# Nanobody design against a bacterial lactoylglutathione lyase-like protein

The target is a bacterial lactoylglutathione lyase-like protein, possibly a single domain of it: MRLLTALLAAALIAGCASNERTAPMATVGLVKIPVTDLAKAAAFYRESLGLKEEFAVVEYGWAQYETGAVPLCLYVPGKGGGNGVPGHCDSVHLVVENAAAFHDEVAKRCKSPVGAVMKSDDGGVFFEIRDPDGNTIKVMQRGK

The starting binder is a 112-residue nanobody (VHH): EVQLVESGGGLVQAGGSLRLSCVASGIIESLYFVAWYRQPPGNERDWVATILDDITFYADSVKGRFTVSRDNAKNTLYLQMNSLEPEDTATYYCWDRFRRIWGQGTLVTVSS

Modelled complex:
Amino acid sequence: MRLLTALLAAALIAGCASNERTAPMATVGLVKIPVTDLAKAAAFYRESLGLKEEFAVVEYGWAQYETGAVPLCLYVPGKGGGNGVPGHCDSVHLVVENAAAFHDEVAKRCKSPVGAVMKSDDGGVFFEIRDPDGNTIKVMQRGK
Amino acid sequence: EVQLVESGGGLVQAGGSLRLSCVASGIIESLYFVAWYRQPPGNERDWVATILDDITFYADSVKGRFTVSRDNAKNTLYLQMNSLEPEDTATYYCWDRFRRIWGQGTLVTVSS
């Protein structure tokens, strides 16, 4: 019925219901982040994070970004895209080729604080940033 | 290999109508995350409309004049364009977001 619920729920339920040993593998169709002000949030992802915007429709409370096969999306709760709590999403990780370089470009564009570049125990390089609602985005360097 | 092929473009006078088709070929179960884009002469490709499952989205410039629809039995995406204006002149492309493939485009020219 609604955009996001039908896409994810229908595919997963249908794929898992069969008694087949070779049932089709489910894939993630999109990820979505709850936001309060779509225009303001979309500007952050487009301008501060530098993601290519596929489209944004403020009236519908929906935006989409070119992030590979699985688009990163923004939605305003209560308009059919979901009922998440803006500011409470911390589940999205972006992968980039050079996290320190990406951090420096984001820091030039972003007016709010950008987390420091960190190293994990296994040598991974990452930093965190918060969108206008306080949702957390972790940016990780592609491992090799 | 999956391919998208647009058709239905042509020359039409302002105020007229056209219906574009985008036929998907190859191994395809459904077209549930698909879009129309257009590239006006000398400009970048602009978003026109998207179908995501049963929900449709339209750019402000076409809202009320254009309607997207889908026939999954025929693996075909449609764009019904009404009340055409010269500013709608462009090459129109279909895009399968899930598979990340573009069609070849079909030219629409709207004369004043």

The site combines target strand residues (Glu54, Phe55, Val57, Trp62, Gln64), helical Glu59 and Tyr60, and loops carrying Leu30 and the stretch from Glu66 to Pro71. The binder's Trp47, Thr50, Leu52 and Phe57 cover its aromatic part, Phe33 lies against Gln64 and Pro71, and Lys63, Arg97 and Arg100 pair with target glutamates. Numbering is sequential along each chain and follows no antibody scheme.

All structures and changes in binding here come from computation, not experiment. Each candidate is built on and compared with the template, the best design so far.

## 1. F33G, I55Y, F98W

This candidate is predicted to bind far worse. It has no reliable modelled pose, so only the old contacts offer clues. Glycine removes the binder's Phe33 ring from the target's Gln64 and Pro71, while the other mutations enlarge residues that had little or no contact. A cavity or crowding could each be responsible.

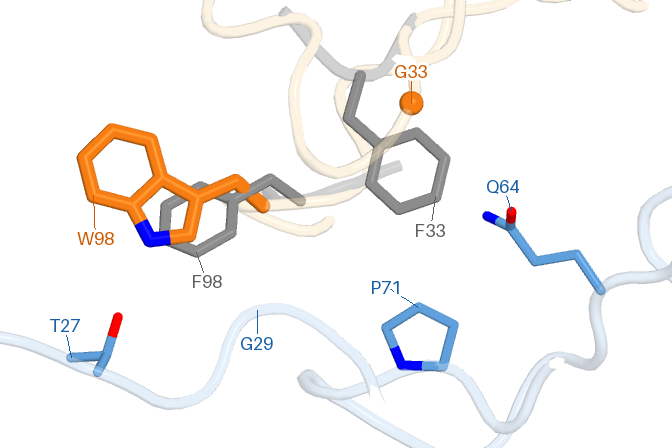
F33G and F98W near target Thr27, Gly29, Gln64 and Pro71, with old side chains gray, new ones orange and target residues blue. Throughout, dashed lines are the polar contacts of just the one model drawn; the description keeps to bonds found in a majority of the models.

## 2. I55Q, R97L, R100K

Predicted affinity falls sharply, and the complex cannot be modelled with confidence. In the template, CDR3's Arg97 forms a salt bridge with the target's Glu54 and hydrogen bonds to the backbone of Gly68 and Ala69. Arg100 likewise engages Glu66 and Gly68. Leucine can make neither kind of bond and lysine has fewer hydrogen-bond donors, so these are likelier causes than the change at binder position 55, which had no steady contact.

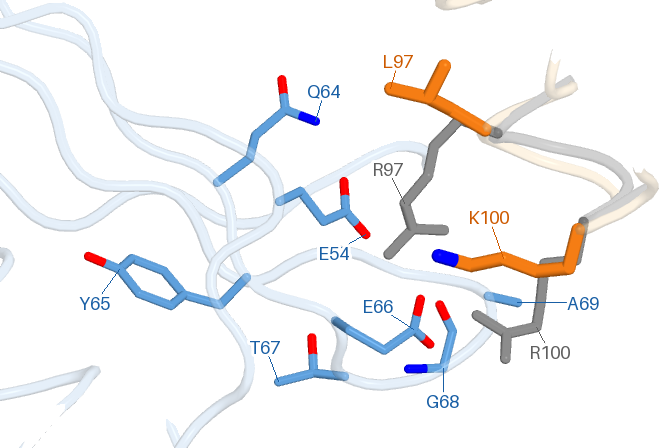
R97L and R100K overlaid on the template's pose, near target Glu54, Glu66, Gly68 and Ala69.

## 3. Y32W, I55M, T56L

Predicted binding is stronger, and this candidate becomes the template. Two binder positions that lacked steady contacts now reach the target: Trp32 rests on Gly29, and Met55 on Trp62. A glycine leaves room for a broad ring, and methionine's flexible chain suits an aromatic face. Leu56, like the threonine before it, only grazes the target's Tyr60. The added packing probably explains the gain, though no mutation is tested alone.

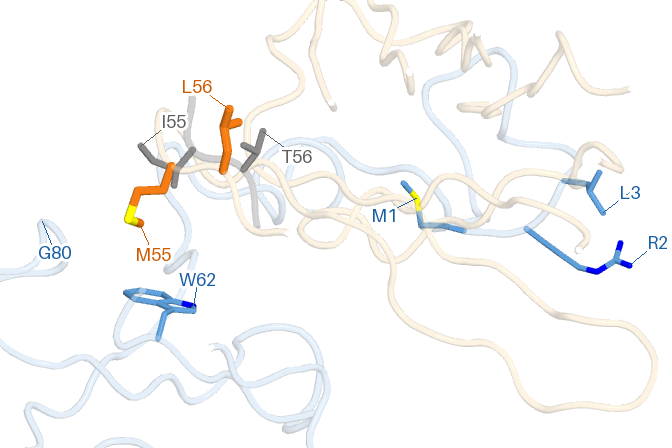
I55M and T56L, with target residues including Trp62 and Gly80.

## 4. L56W, F57Y, R100W

The candidate ranks far lower, with no dependable pose. Tryptophan cannot keep the salt bridge from the binder's Arg100 to the target's Glu66. F57Y also adds a hydroxyl to a ring nestled among the target's Phe55, Tyr60 and Trp62, where it may lack a partner. Either could be costly, as could the bulk of L56W.

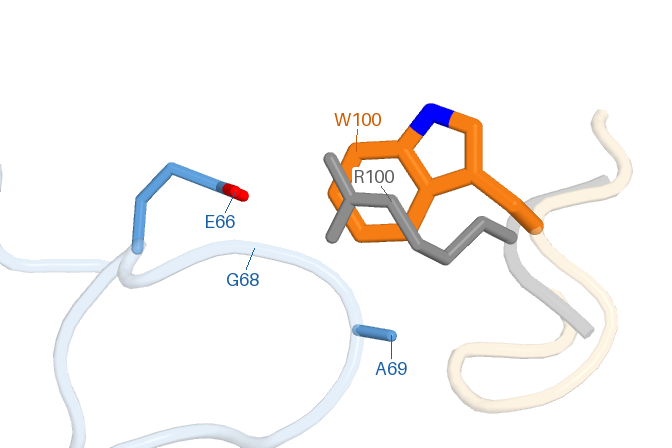
R100W overlaid on the template's pose, beside target Glu66, Gly68 and Ala69.

## 5. S30N, F33M

With this pair, predicted affinity rises, and both mutations are carried forward. The binder's Met33 keeps the contact with the target's Pro71 but gives up Gln64, and the binder's Phe57 gains packing on the target's Val57. Binder position 30 makes no steady contact before or after. A slimmer, more flexible residue at 33 may let the nanobody settle more closely.

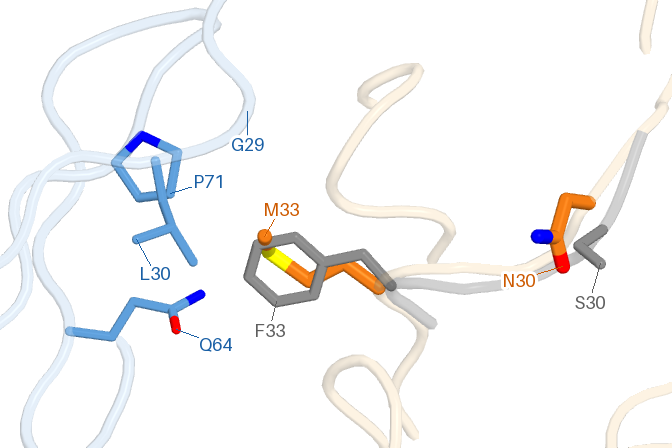
F33M and S30N, with target Gly29, Leu30, Gln64 and Pro71.

## 6. W95R, R97Y

Predicted binding is about the same, so the template stays. The binder's Tyr97 packs against the target's Glu54 and Phe55 but loses the arginine's salt bridge and backbone bonds. Meanwhile Arg95, replacing a tryptophan with no steady contact, pairs with Glu54 and Glu66. The binder's Tyr37 also bonds to the Glu54 backbone, and its Phe98 reaches the target's Gly29. The positive charge seems able to serve from another position.

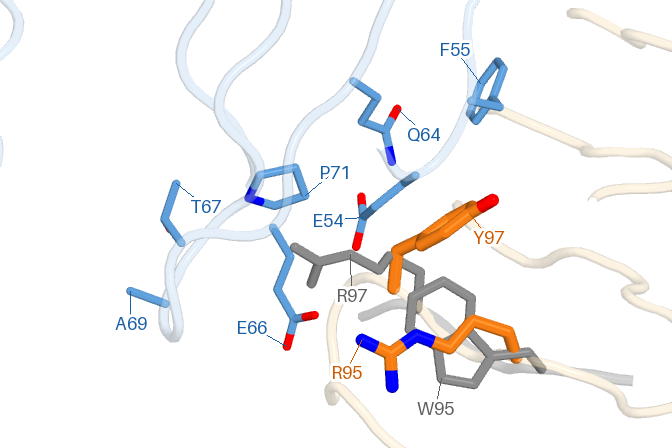
R97Y and W95R near target Glu54, Phe55, Glu66 and Pro71.

## 7. L56F, Y58L, R97Y

This combination is predicted to bind much worse. The binder's Tyr97 and Tyr37 make the same contacts as in candidate 6, and Arg100 gains packing on the target's Glu66, but no Arg95 restores the salt bridge to Glu54. That difference suggests the acid needs a positive partner. The other mutations may contribute: Phe56 still only brushes the target's Tyr60, and Leu58 loses a faint contact with its Val57.

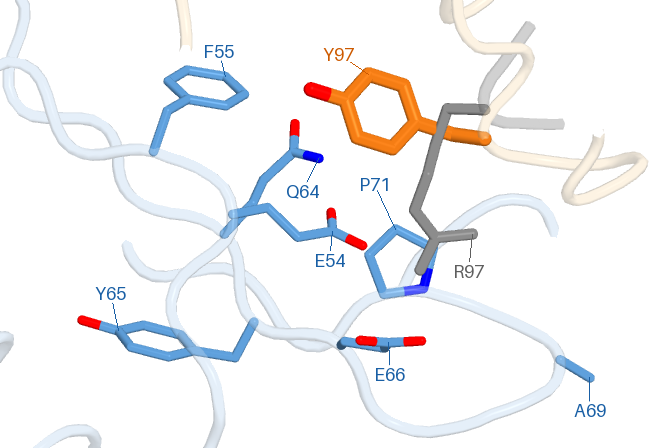
R97Y with target Glu54, Phe55, Glu66, Ala69 and Pro71.

## 8. M33Y, L52K

Predicted binding is far weaker. The binder's Tyr33 packs on the target's Gln64 and Pro71 and even adds a hydrogen bond to Gln64. However, Lys52 keeps only Trp62 of the leucine's target partners, losing Leu30, and the binder's Met55 comes away from Trp62. A charge in this nonpolar patch is a plausible cause, as is the return of a ring at 33.

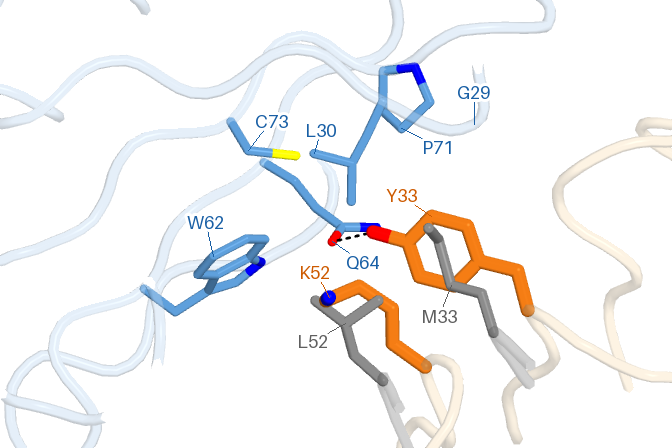
M33Y and L52K near target Leu30, Trp62, Gln64 and Pro71.

## 9. W32Y, L56K

Predicted affinity is essentially unchanged, and the template is kept. The binder's Tyr32 only skims the target's Gly29 and Leu30, and Lys56 loses the leucine's marginal contact with Tyr60. Both positions appear tolerant, which points indirectly to Met55 as the main source of the gain in candidate 3.

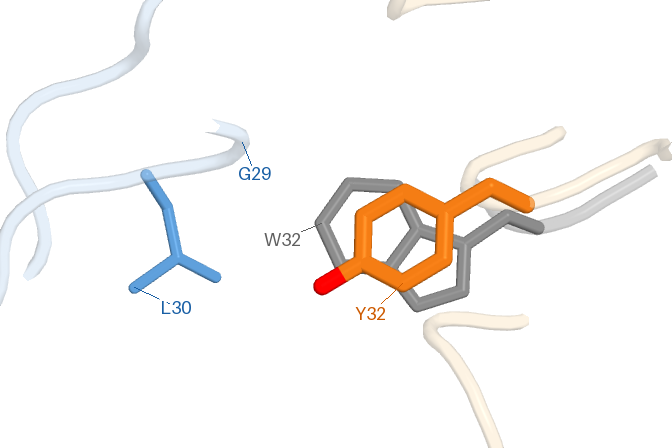
W32Y beside target Gly29 and Leu30.

## 10. M55F, R97K

This candidate ranks much lower and yields no trustworthy pose. Lysine keeps the charge of the binder's Arg97, but probably cannot span the target's Glu54 and the Gly68–Ala69 backbone as the branched guanidinium group does. A rigid phenylalanine may also fit the target's Trp62 less well than Met55 did. The two effects cannot be separated.

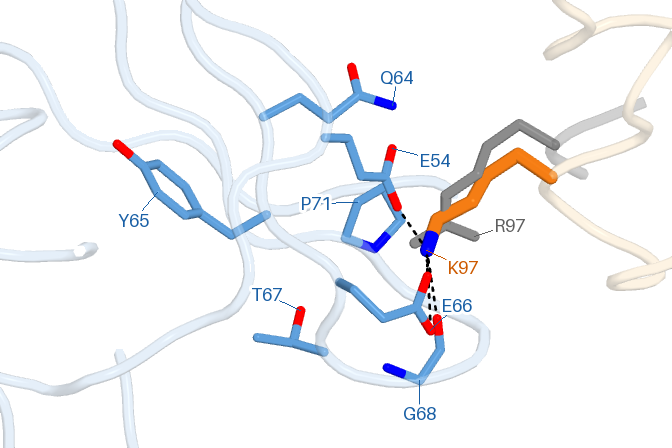
R97K near target Glu54, Glu66, Gly68 and Pro71.

## 11. W32Y, M33N

Predicted affinity falls. The binder's Tyr32 again makes only glancing contact, and Asn33 scarcely reaches the target's Gln64 and Pro71. Since W32Y was tolerated in candidate 9, M33N is the likelier cause: a short polar side chain is a poor substitute for methionine against a proline ring.

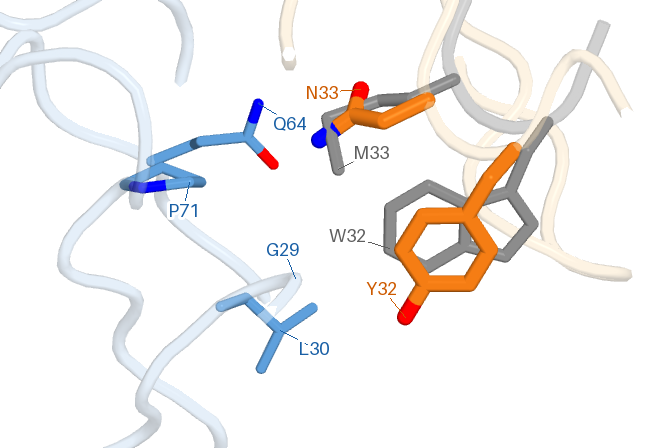
M33N and W32Y, with target Gly29, Leu30, Gln64 and Pro71.

## 12. T50D, L56A, R100Y

The candidate is predicted to bind far worse, and its placement on the target is uncertain. Aspartate puts a negative charge where the binder's Thr50 lay against the target's Phe55, at an already acidic site. Tyrosine removes the salt bridge from Arg100 to the target's Glu66. Both look more damaging than trimming the binder's peripheral Leu56.

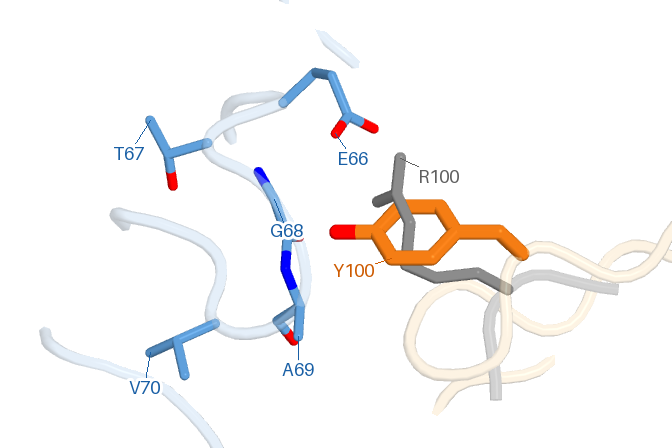
R100Y overlaid on the template's pose, near target Glu66, Gly68 and Ala69.

## 13. M33Y, V34M

Here predicted binding weakens greatly. The binder's Tyr33 has only a faint contact with the target's Pro71, where methionine packed well, and position 34 has no steady contact in either form. Tyrosine at 33 also featured in candidate 8, so the ring may fit poorly, although Met34 could be disturbing the loop from within.

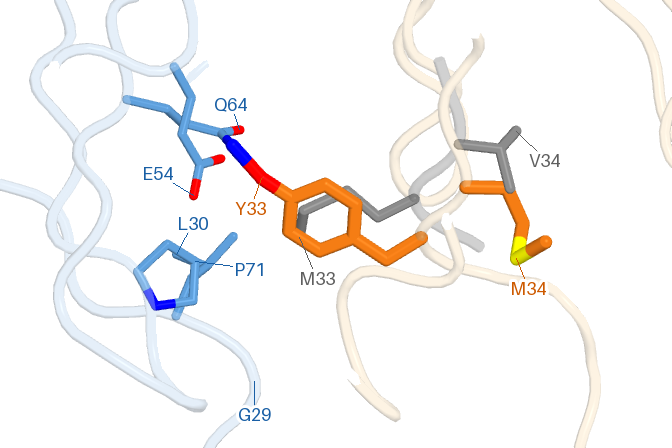
M33Y and V34M, with target Leu30, Glu54, Gln64 and Pro71.

## 14. M33F, M55K, L56K

Predicted affinity drops steeply. The binder's Phe33 regains its original contacts, while its Phe57 loses the target's Val57, reversing the change seen in candidate 5. Lys55 leaves the target's Trp62 and just grazes Gly80 and Gly81, and the binder's Arg100 loses its hydrogen bond to Gly68. L56K was tolerated earlier, so suspicion falls on the loss of the two methionines.

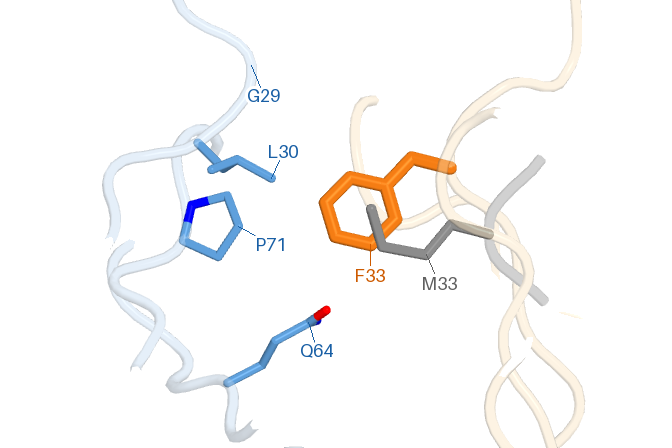
M33F near target Gly29, Leu30, Gln64 and Pro71.

## 15. T50K, L52R, F57H

The candidate ranks far lower, and no convincing pose emerges. Together, the binder's Thr50, Leu52 and Phe57 covered the target's Leu30, Phe55, Val57, Tyr60 and Trp62. Long charged side chains and a smaller polar ring would be costly to bury there. Positive charge seems useful only where it meets the target's acids.

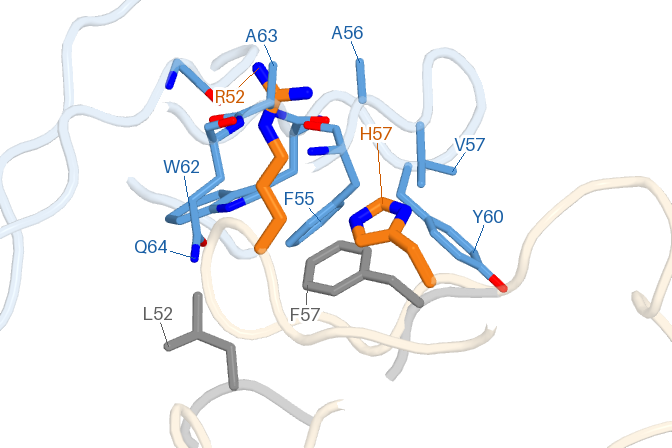
F57H and L52R overlaid on the template's pose, near target Phe55, Val57, Tyr60 and Trp62.

## 16. L52I, F98L

This pair is predicted to bind better and becomes the template. The binder's Ile52 stays on the target's Trp62 and releases Leu30, which the binder's Met33 now reaches. Leu98 packs on the target's Gly29, whereas the phenylalanine only brushed Thr27. Both mutations remain hydrophobic, so the gain probably reflects a better fit, to which either may contribute.

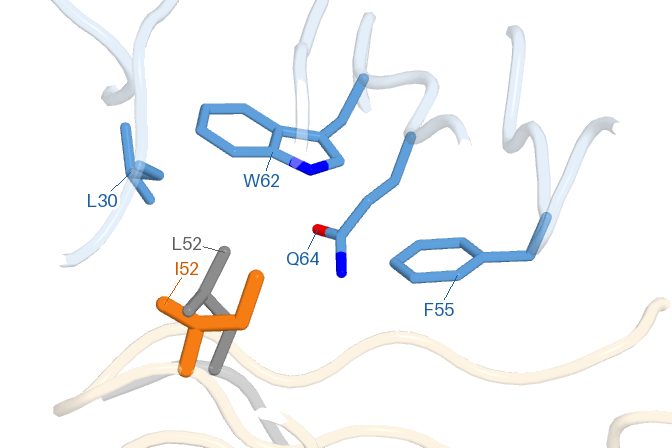
L52I with target Leu30, Phe55, Trp62 and Gln64.

## 17. E29S, V34M

Predicted binding holds roughly level, and the template is unchanged. Neither binder position has a steady target contact before or after. The tolerance of V34M here suggests that M33Y caused the drop in candidate 13, though the template has since changed.

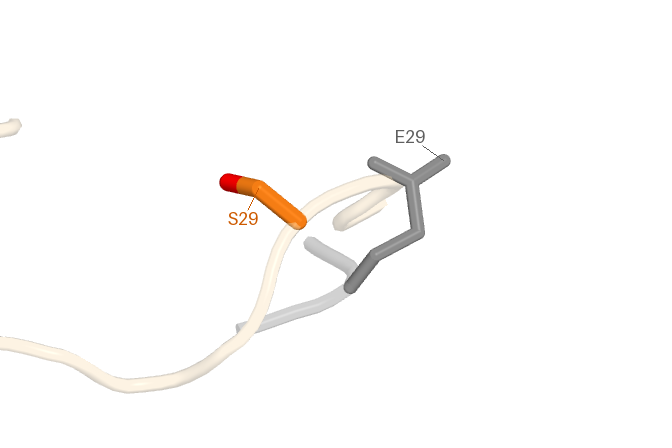
E29S, with no target residue close enough to be drawn.

## The best design

Candidate 16 is the best overall, with a confidently modelled interface and far stronger predicted binding than the start. It carries S30N, Y32W, F33M, L52I, I55M, T56L and F98L.

Its sequence is: EVQLVESGGGLVQAGGSLRLSCVASGIIENLWMVAWYRQPPGNERDWVATIIDDMLFYADSVKGRFTVSRDNAKNTLYLQMNSLEPEDTATYYCWDRLRRIWGQGTLVTVSS

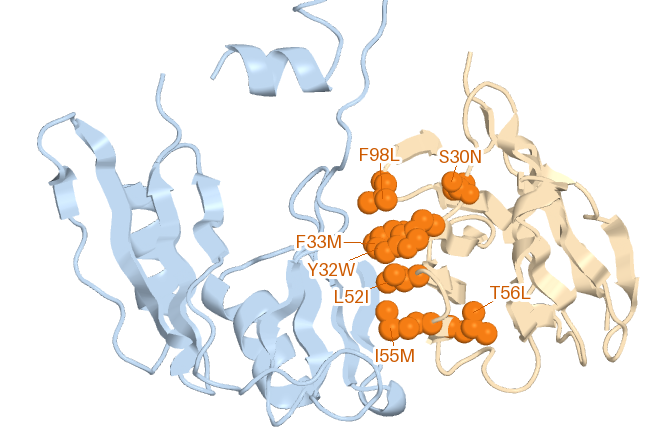
The final complex, with the target pale blue, the binder pale orange and side chains that differ from the start as orange spheres.

## What this target wants

The predictions favor uncharged, mostly hydrophobic cover for the target's Phe55, Val57, Tyr60 and Trp62, supplied by the binder's Trp47, Thr50, Ile52, Met55 and Phe57. At binder position 33 they favor a flexible nonpolar chain, methionine, against the target's Leu30 and Pro71. The binder's Leu98 and Trp32 add packing at the target's Gly29, although tyrosine is tolerated at 32.

They also favor arginines facing the target's Glu54 and Glu66. The binder's Arg97 and Arg100 pair with these acids and bond to the nearby loop backbone, and Arg95 appears able to compensate when 97 is tyrosine. The binder's Lys63, never varied, pairs with the target's Glu59.

The changes to avoid, judging from candidates with several mutations each, are charges at binder positions 50, 52 and 55, more polar rings at 57, aromatic or very small residues at 33, and loss of either arginine without a substitute, even to lysine. Binder positions 29, 34 and 56 appear more forgiving.